Scientist: The target is DUF1795 domain-containing protein.

Target sequence: MKVVSAFLAAMLLATSVAQAQDVKLGADFGPEGWGYRINYPVDWIKVEPTDYSVVFSGREGTAAYNTTVSIQNVHTQDSKDKPAAVMGEMARLEGRMQDQTSGLEVLTRHPFVYEKGGVKITGGQMVAEFSRRGDEFRQWIVILPRPKAPVLHVWIFTGPAEDFPQALPTARAMLESLTIKGE

Starting binder: SLDELLDSLKPLIMVFNLEGGHVLVAISFTGKEGDETKTFKFFIASPNENFDFDEDEAFEEMLKKFKEKFGDDVNEEKLKKVFEKVMKRL

Predicted complex (target, then binder):
Amino acid sequence: MKVVSAFLAAMLLATSVAQAQDVKLGADFGPEGWGYRINYPVDWIKVEPTDYSVVFSGREGTAAYNTTVSIQNVHTQDSKDKPAAVMGEMARLEGRMQDQTSGLEVLTRHPFVYEKGGVKITGGQMVAEFSRRGDEFRQWIVILPRPKAPVLHVWIFTGPAEDFPQALPTARAMLESLTIKGE
Amino acid sequence: SLDELLDSLKPLIMVFNLEGGHVLVAISFTGKEGDETKTFKFFIASPNENFDFDEDEAFEEMLKKFKEKFGDDVNEEKLKKVFEKVMKRL
């Protein structure tokens, strides 16, 4: 289990490092009480549509223009079993995608291992493609349970399938900058 | 002219499911004014998946943001038609 996650994460990180060196993440987001901190590009648009949710939208004139990275805190009622909570929320998101889109295809599904600053978290990740109103999209979902709270941190990178590869280095850099508080 | 831009705007609509049944609608517009490509982004927060937000209030905010980017000399009736086309595609 751990070996499979580490192998896949290492492969993703290796490709990310090569491309992410050209990406500037000059802005910081981490309001008190939200349980995490993340960096994002200074010229991206930031909106906070609800309490404990944020959406970063790519800069015009770049491949990221039509893409977003979002993070939301999702409260769980039964958070004693973190793996089950992660699996349950991932299934709920997949079900809503199935209901709201067409042609949903899950391309990959893997655990996600986070380890920074003495905090180790095992979550889940999924990459899917789908259509909405004639447009093709790709979405990368990462769910990380907060260690000592009934909260899941749900990170999602979304964009048109044709733009997703070019925007991926920036999204990956943002994910790599994500720091989750252990307490 | 802004009329030319408004006549050429093409939207890309993304919908994000948020906790509590809330939804964020992100609209990315691309259009042309002469030989220049122009872009415009707009976001609408909805309390639910049925898009039960105040459409008049959303349009007024879209108009405000459009004027901030492109100036006050905007044909509001044309922008309203663009908005209505987006609403039909949600």
């Amino acid at each position: 289990m751990k070996v499979v996650s580490a192998f896949l994460a290492a492969m993703l990180l290796a490709t990310s490092v090569a491309q992410a060196q050209d990406v500037k993440l000059g802005a910081d987001f981490g309001p008190e009480g939200w349980g995490y901190r993340i960096n994002y590009p200074v010229d991206w648009i930031k909106v906070e549509p609800t309490d404990y949710s944020v959406v970063f939208s790519g800069r015009e004139g770049t491949a990221a223009y039509n893409t977003t990275v979002s993070i939301q805190n999702v409260h769980t009622q039964d958070s004693k079993d973190k793996p089950a909570a992660v699996m349950g929320e991932m299934a709920r998101l997949e079900g809503r995608m199935q209901d709201q889109t067409s042609g949903l295809e899950v391309l990959t599904r893997h655990p996600f291992v986070y380890e920074k600053g003495g905090v180790k978290i095992t979550g889940g990740q999924m990459v899917a493609e789908f259509s909405r109103r004639g447009d093709e999209f790709r979405q990368w979902i990462v769910i990380l349970p907060r260690p000592k709270a009934p909260v899941l941190h749900v990170w999602i990178f979304t964009g048109p399938a044709e733009d997703f590869p070019q925007a991926l280095p920036t999204a990956r850099a943002m994910l790599e900058s994500l720091t989750i508080k252990g307490e | 002219s802004l009329d030319e831009l408004l006549d050429s705007l093409k939207p890309l609509i993304m919908v994000f499911n948020l906790e509590g049944g809330h939804v964020l609608v992100a609209i990315s517009f691309t259009g042309k004014e002469g030989d220049e490509t122009k872009t415009f982004k707009f976001f609408i927060a909805s309390p639910n998946e049925n898009f039960d937000f105040d459409e008049d209030e959303a349009f007024e905010e879209m108009l405000k943001k459009f004027k901030e980017k492109f100036g006050d000399d905007v044909n509001e009736e044309k922008l309203k038609k663009v908005f209505e086309k987006v609403m039909k595609r949600l």

Colleague: Every structure and binding effect here is computed, and none is measured.

Scientist: Would swapping the starting binder for the T39->H mutant improve our hit?

Colleague: Yes, a predicted improvement, so it becomes the incumbent. In the binder's third strand, T39 hydrogen-bonds to target E60 and touches Y65. Histidine gives up that bond and rests against both residues, so its ring may cover this patch better.

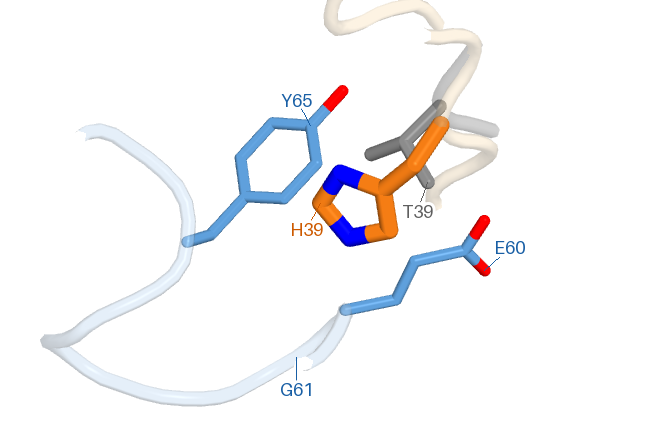
T39->H beside target E60, G61 and Y65, with the old side chain gray, the new one orange and target residues blue. The close-ups each come from a single predicted structure, whose polar contacts are dashed; the discussion ignores those that don't recur across predictions.

Scientist: Does L12->E make the binder stick better?

Colleague: No, predicted binding is far worse. In the first strand, L12 nestles among target N66, D135, F137 and P160. Glutamate retains only the N66 packing and brings its negative charge near D135. Lost hydrophobic contact and repulsion probably both hurt.

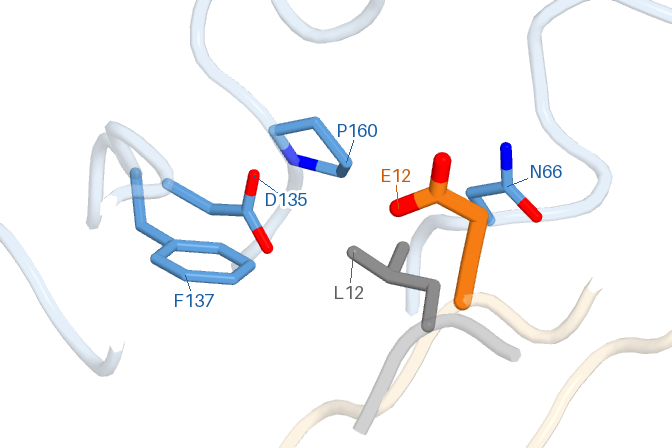
L12->E beside target N66, D135, F137 and P160.

Scientist: Which direction does affinity move with P47->D and L90->R together?

Colleague: Downward, by prediction. Both sit in binder loops. Position 47 has no lasting target contact either way, and position 90 keeps its backbone hydrogen bonds to target R132 and R133. Binder E49 loses its salt bridge to target R96, but neither change can be singled out.

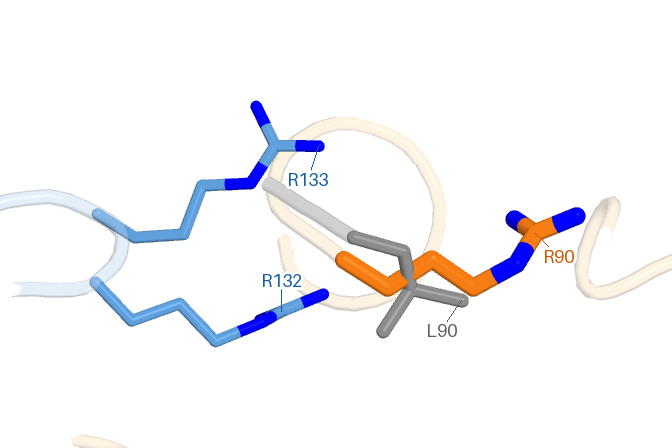
L90->R beside target R132 and R133.

Scientist: Would replacing the incumbent with the L18->V mutant help?

Colleague: No, a predicted setback. First-strand L18 leans on target P49, whereas valine only grazes P49, T50, S53 and Q72. It seems too short to reach well.

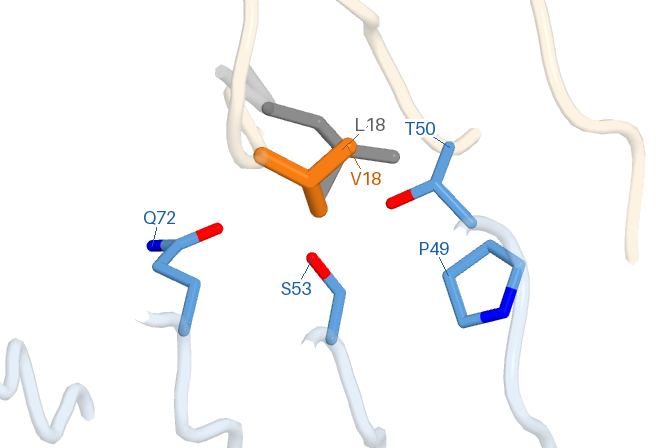
L18->V beside target P49, T50, S53 and Q72.

Scientist: Does K41->T tighten binding?

Colleague: No, computed binding is far worse. Third-strand K41 lies against target I45, S57 and Y65, hydrogen-bonding to S57 and the backbones of G58 and Y65. The mutant cannot be placed reliably on the target, perhaps because threonine lacks lysine's reach and amino tip.

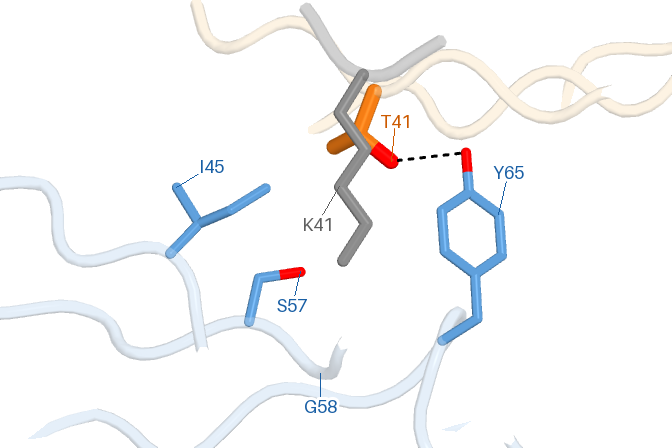
K41->T beside target I45, S57, G58 and Y65.

Scientist: Where does affinity go with M14->Q plus R89->K?

Colleague: Upward in the predictions, and both changes are kept. First-strand Q14 preserves methionine's contact with target F137 and adds hydrogen bonds to T68 and the N66 backbone. In the third helix, K89 retains arginine's salt bridge to target D135 and backbone bond to R133, and now also rests against R133. The new hydrogen bonds may help, but the credit belongs to the pair.

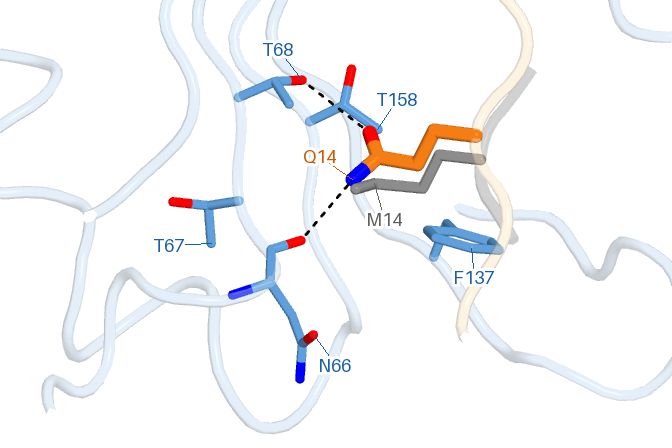
M14->Q beside target N66, T68 and F137.

Scientist: Would the E19->Q mutant improve on the incumbent?

Colleague: No, it is a modelled setback. This first-strand position keeps its backbone bond to target Q72, but its hydrogen bond to the target backbone moves from H75 to N73. A carboxylate may suit the H75 site better than an amide does.

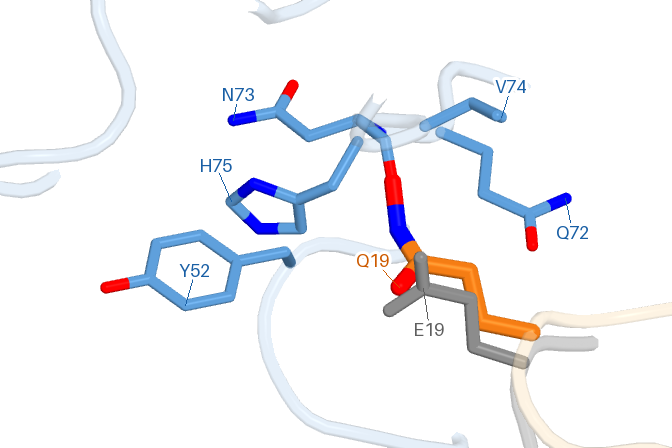
E19->Q beside target Q72, N73 and H75.

Scientist: Do I13->L and K41->P make the binder hold on better?

Colleague: No, predicted binding is far worse, and no dependable placement emerges. First-strand I13 only brushes target R132 and F137, while binder K41 bonds to target S57, G58 and Y65. Proline cannot supply those bonds and tends to disrupt strands. That makes it the likelier cause, given K41->T, though the changes are not separated.

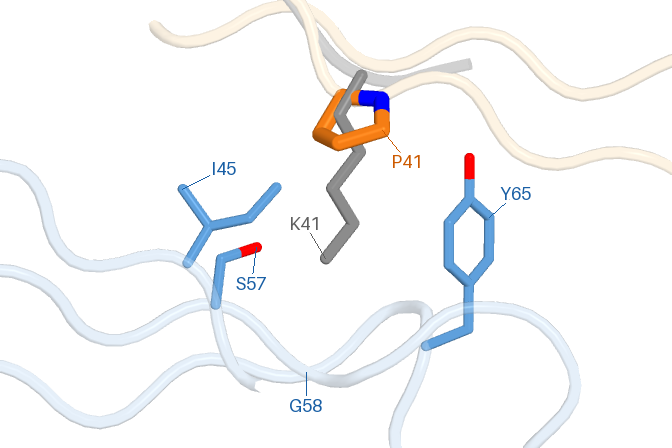
K41->P, laid onto the earlier design's pose, beside target I45, S57, G58 and Y65.

Scientist: Which way does affinity move with H39->T?

Colleague: Sharply downward, as computed. Threonine regains its hydrogen bond to target E60 in place of histidine's packing, and binder F43 loses contact with target S57. The ring again seems preferable, although the contacts do not explain so large a drop.

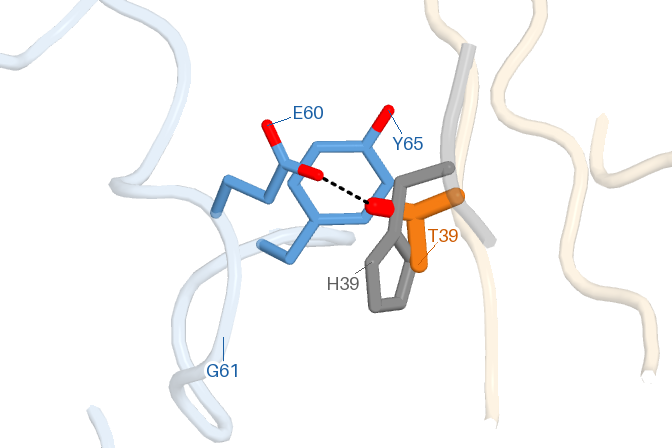
H39->T beside target E60, G61 and Y65.

Scientist: Would a mutant with F16->Y and F43->A be a better hit?

Colleague: No, a large predicted setback. First-strand F16 covers target V55, T68 and S70; tyrosine engages only T68, adding a hydrogen bond there. Third-strand F43 sits against target I45, V47 and S57, while alanine has no stable contact. Binder Q14 also loses its bond to target T68, and binder K89 its salt bridge. Either change could be responsible.

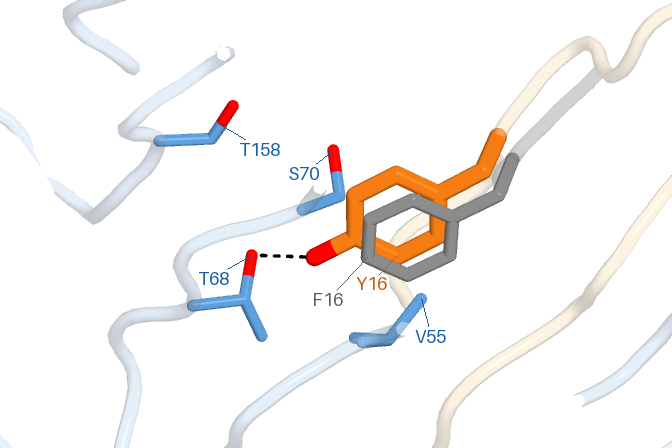
F16->Y beside target V55, T68, S70 and T158.

Scientist: Does L18->F make the binder stick better?

Colleague: No, predicted binding stays roughly where it is, so leucine remains. Phenylalanine keeps the contacts with target P49 and T50 and extends to S53 and Q72. Taken with valine's result, this suggests leucine already reaches far enough.

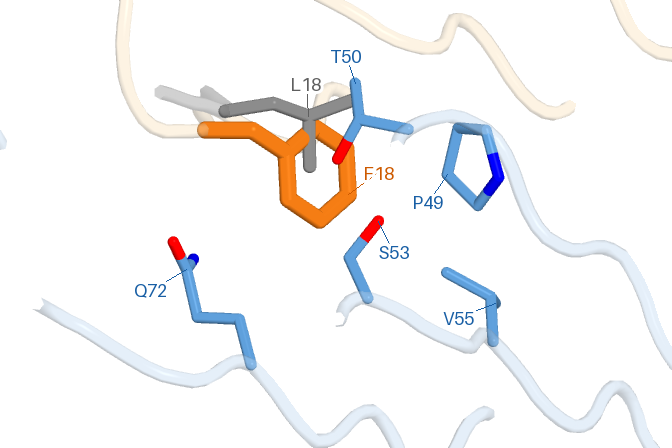
L18->F beside target P49, T50, S53 and Q72.

Scientist: In which direction does E19->G take affinity?

Colleague: Steeply downward, by prediction. The bonds to target Q72 and H75 vanish, and glycine merely skims Q72 and V74. The binder shifts, with its F16 leaving target V55 and S70 and its Q14 losing the bond to target T68. Glutamate may help hold the whole strand in position.

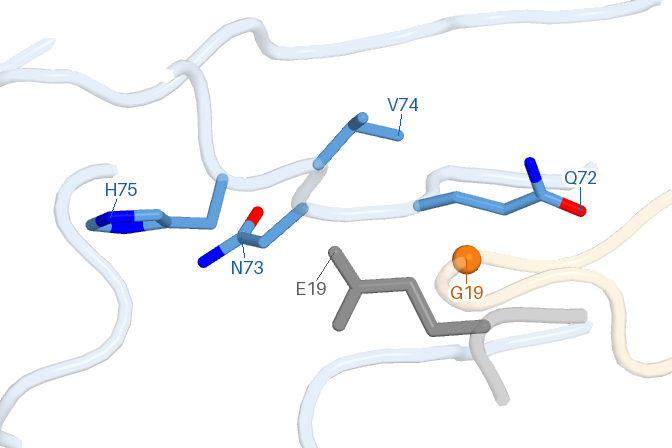
E19->G beside target Q72, V74 and H75.

Scientist: Would trading the incumbent for the N17->Y mutant improve our hit?

Colleague: Yes, a computed improvement, and it becomes the incumbent. This first-strand position keeps its backbone bond to target Q72 and its hydrogen bond to Q100. Tyrosine loses asparagine's bond to R96 but lies against both R96 and Q100, whose long side chains on a target helix plausibly suit a ring. Binder K89 also gains a backbone bond to target R132.

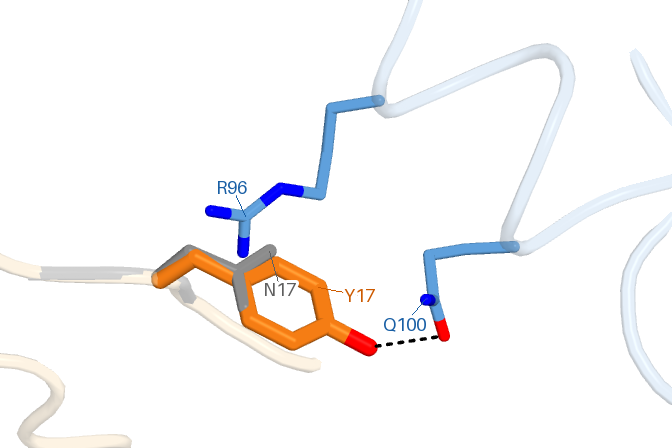
N17->Y beside target R96 and Q100.

Scientist: Does F16->W strengthen binding?

Colleague: No, it is expected to weaken it. Tryptophan still touches target V55 and T68 but loses S70, and binder F43 loses target S57. The larger ring may fit this stretch of target sheet less well.

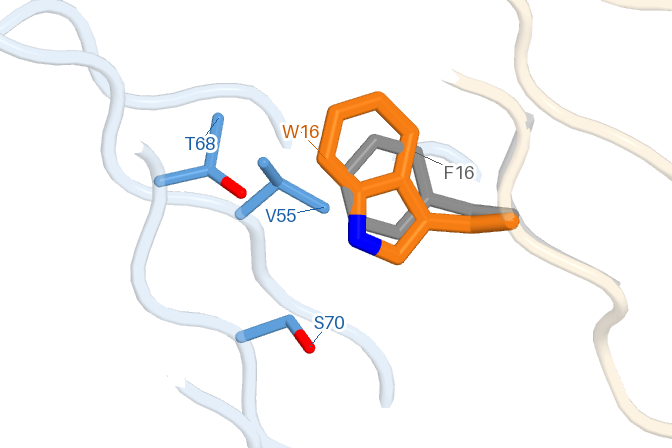
F16->W beside target V55, T68 and S70.

Scientist: Where does affinity move with L24->R?

Colleague: Essentially nowhere in the predictions, so the incumbent stays. Second-strand L24 contacts target V47, P49 and V55, while arginine only brushes T50. Gains elsewhere, such as binder Q14 against target T158 and binder E19 against target V74, may offset the loss.

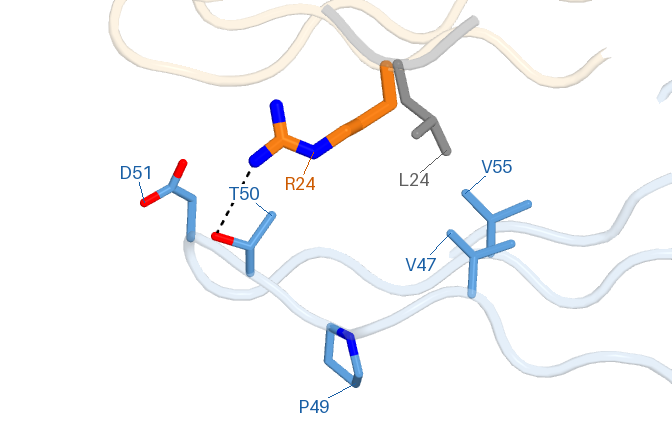
L24->R beside target V47, P49, T50 and V55.

Scientist: Would switching to the F40->W mutant help?

Colleague: No, a predicted setback. Either residue makes a backbone bond from the third strand to target Y65. However, binder L24, K41 and F43 lose their respective contacts with target V47, G58 and S57, so the extra bulk may disturb how the sheet sits.

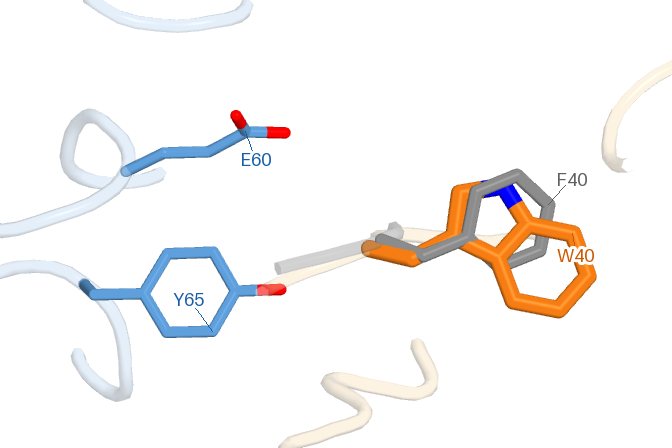
F40->W beside target E60 and Y65.

Scientist: Which design comes out best overall?

Colleague: The one carrying M14->Q, N17->Y, T39->H and R89->K. It is predicted to bind far better than the start, with a confidently modelled interface.

Final binder: SLDELLDSLKPLIQVFYLEGGHVLVAISFTGKEGDETKHFKFFIASPNENFDFDEDEAFEEMLKKFKEKFGDDVNEEKLKKVFEKVMKKL

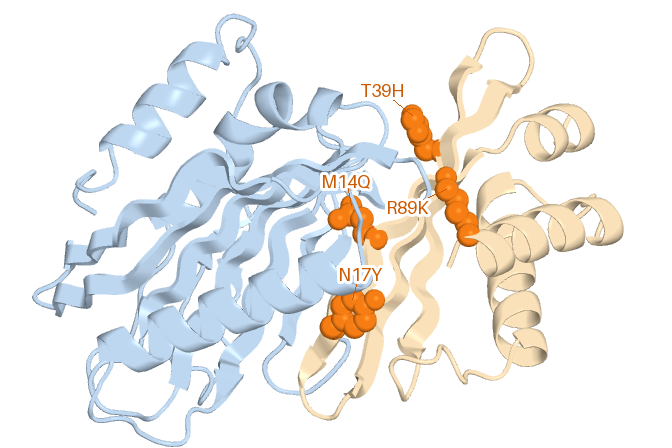
The final complex, with the target pale blue, the binder pale orange and side chains that differ from the start as orange spheres.

Scientist: What does this target want from a binder?

Colleague: The predictions favor an interface carried mainly by the binder's first and third strands. In the first, they favor hydrophobic L12 near target F137 and P160, phenylalanine at 16 over target V55, T68 and S70, and tyrosine at 17 against target R96 and Q100. Position 18 seems to need leucine's reach, and 19 does best as glutamate bonding to the target's H75 backbone. Polar Q14 is favored together with K89, which pairs with target D135.

In the third strand, they favor histidine at 39 against target E60 and Y65, and a long hydrogen-bond donor, lysine, at 41. Keeping aromatic F43 against target I45 and V47 looks prudent, although its effect is not isolated.

They disfavor negative charge at binder position 12, shorter side chains at 18, 19 and 41, threonine at 39, and tryptophan at 16 or 40. Phenylalanine at 18 and arginine at 24 are tolerated, with no predicted gain.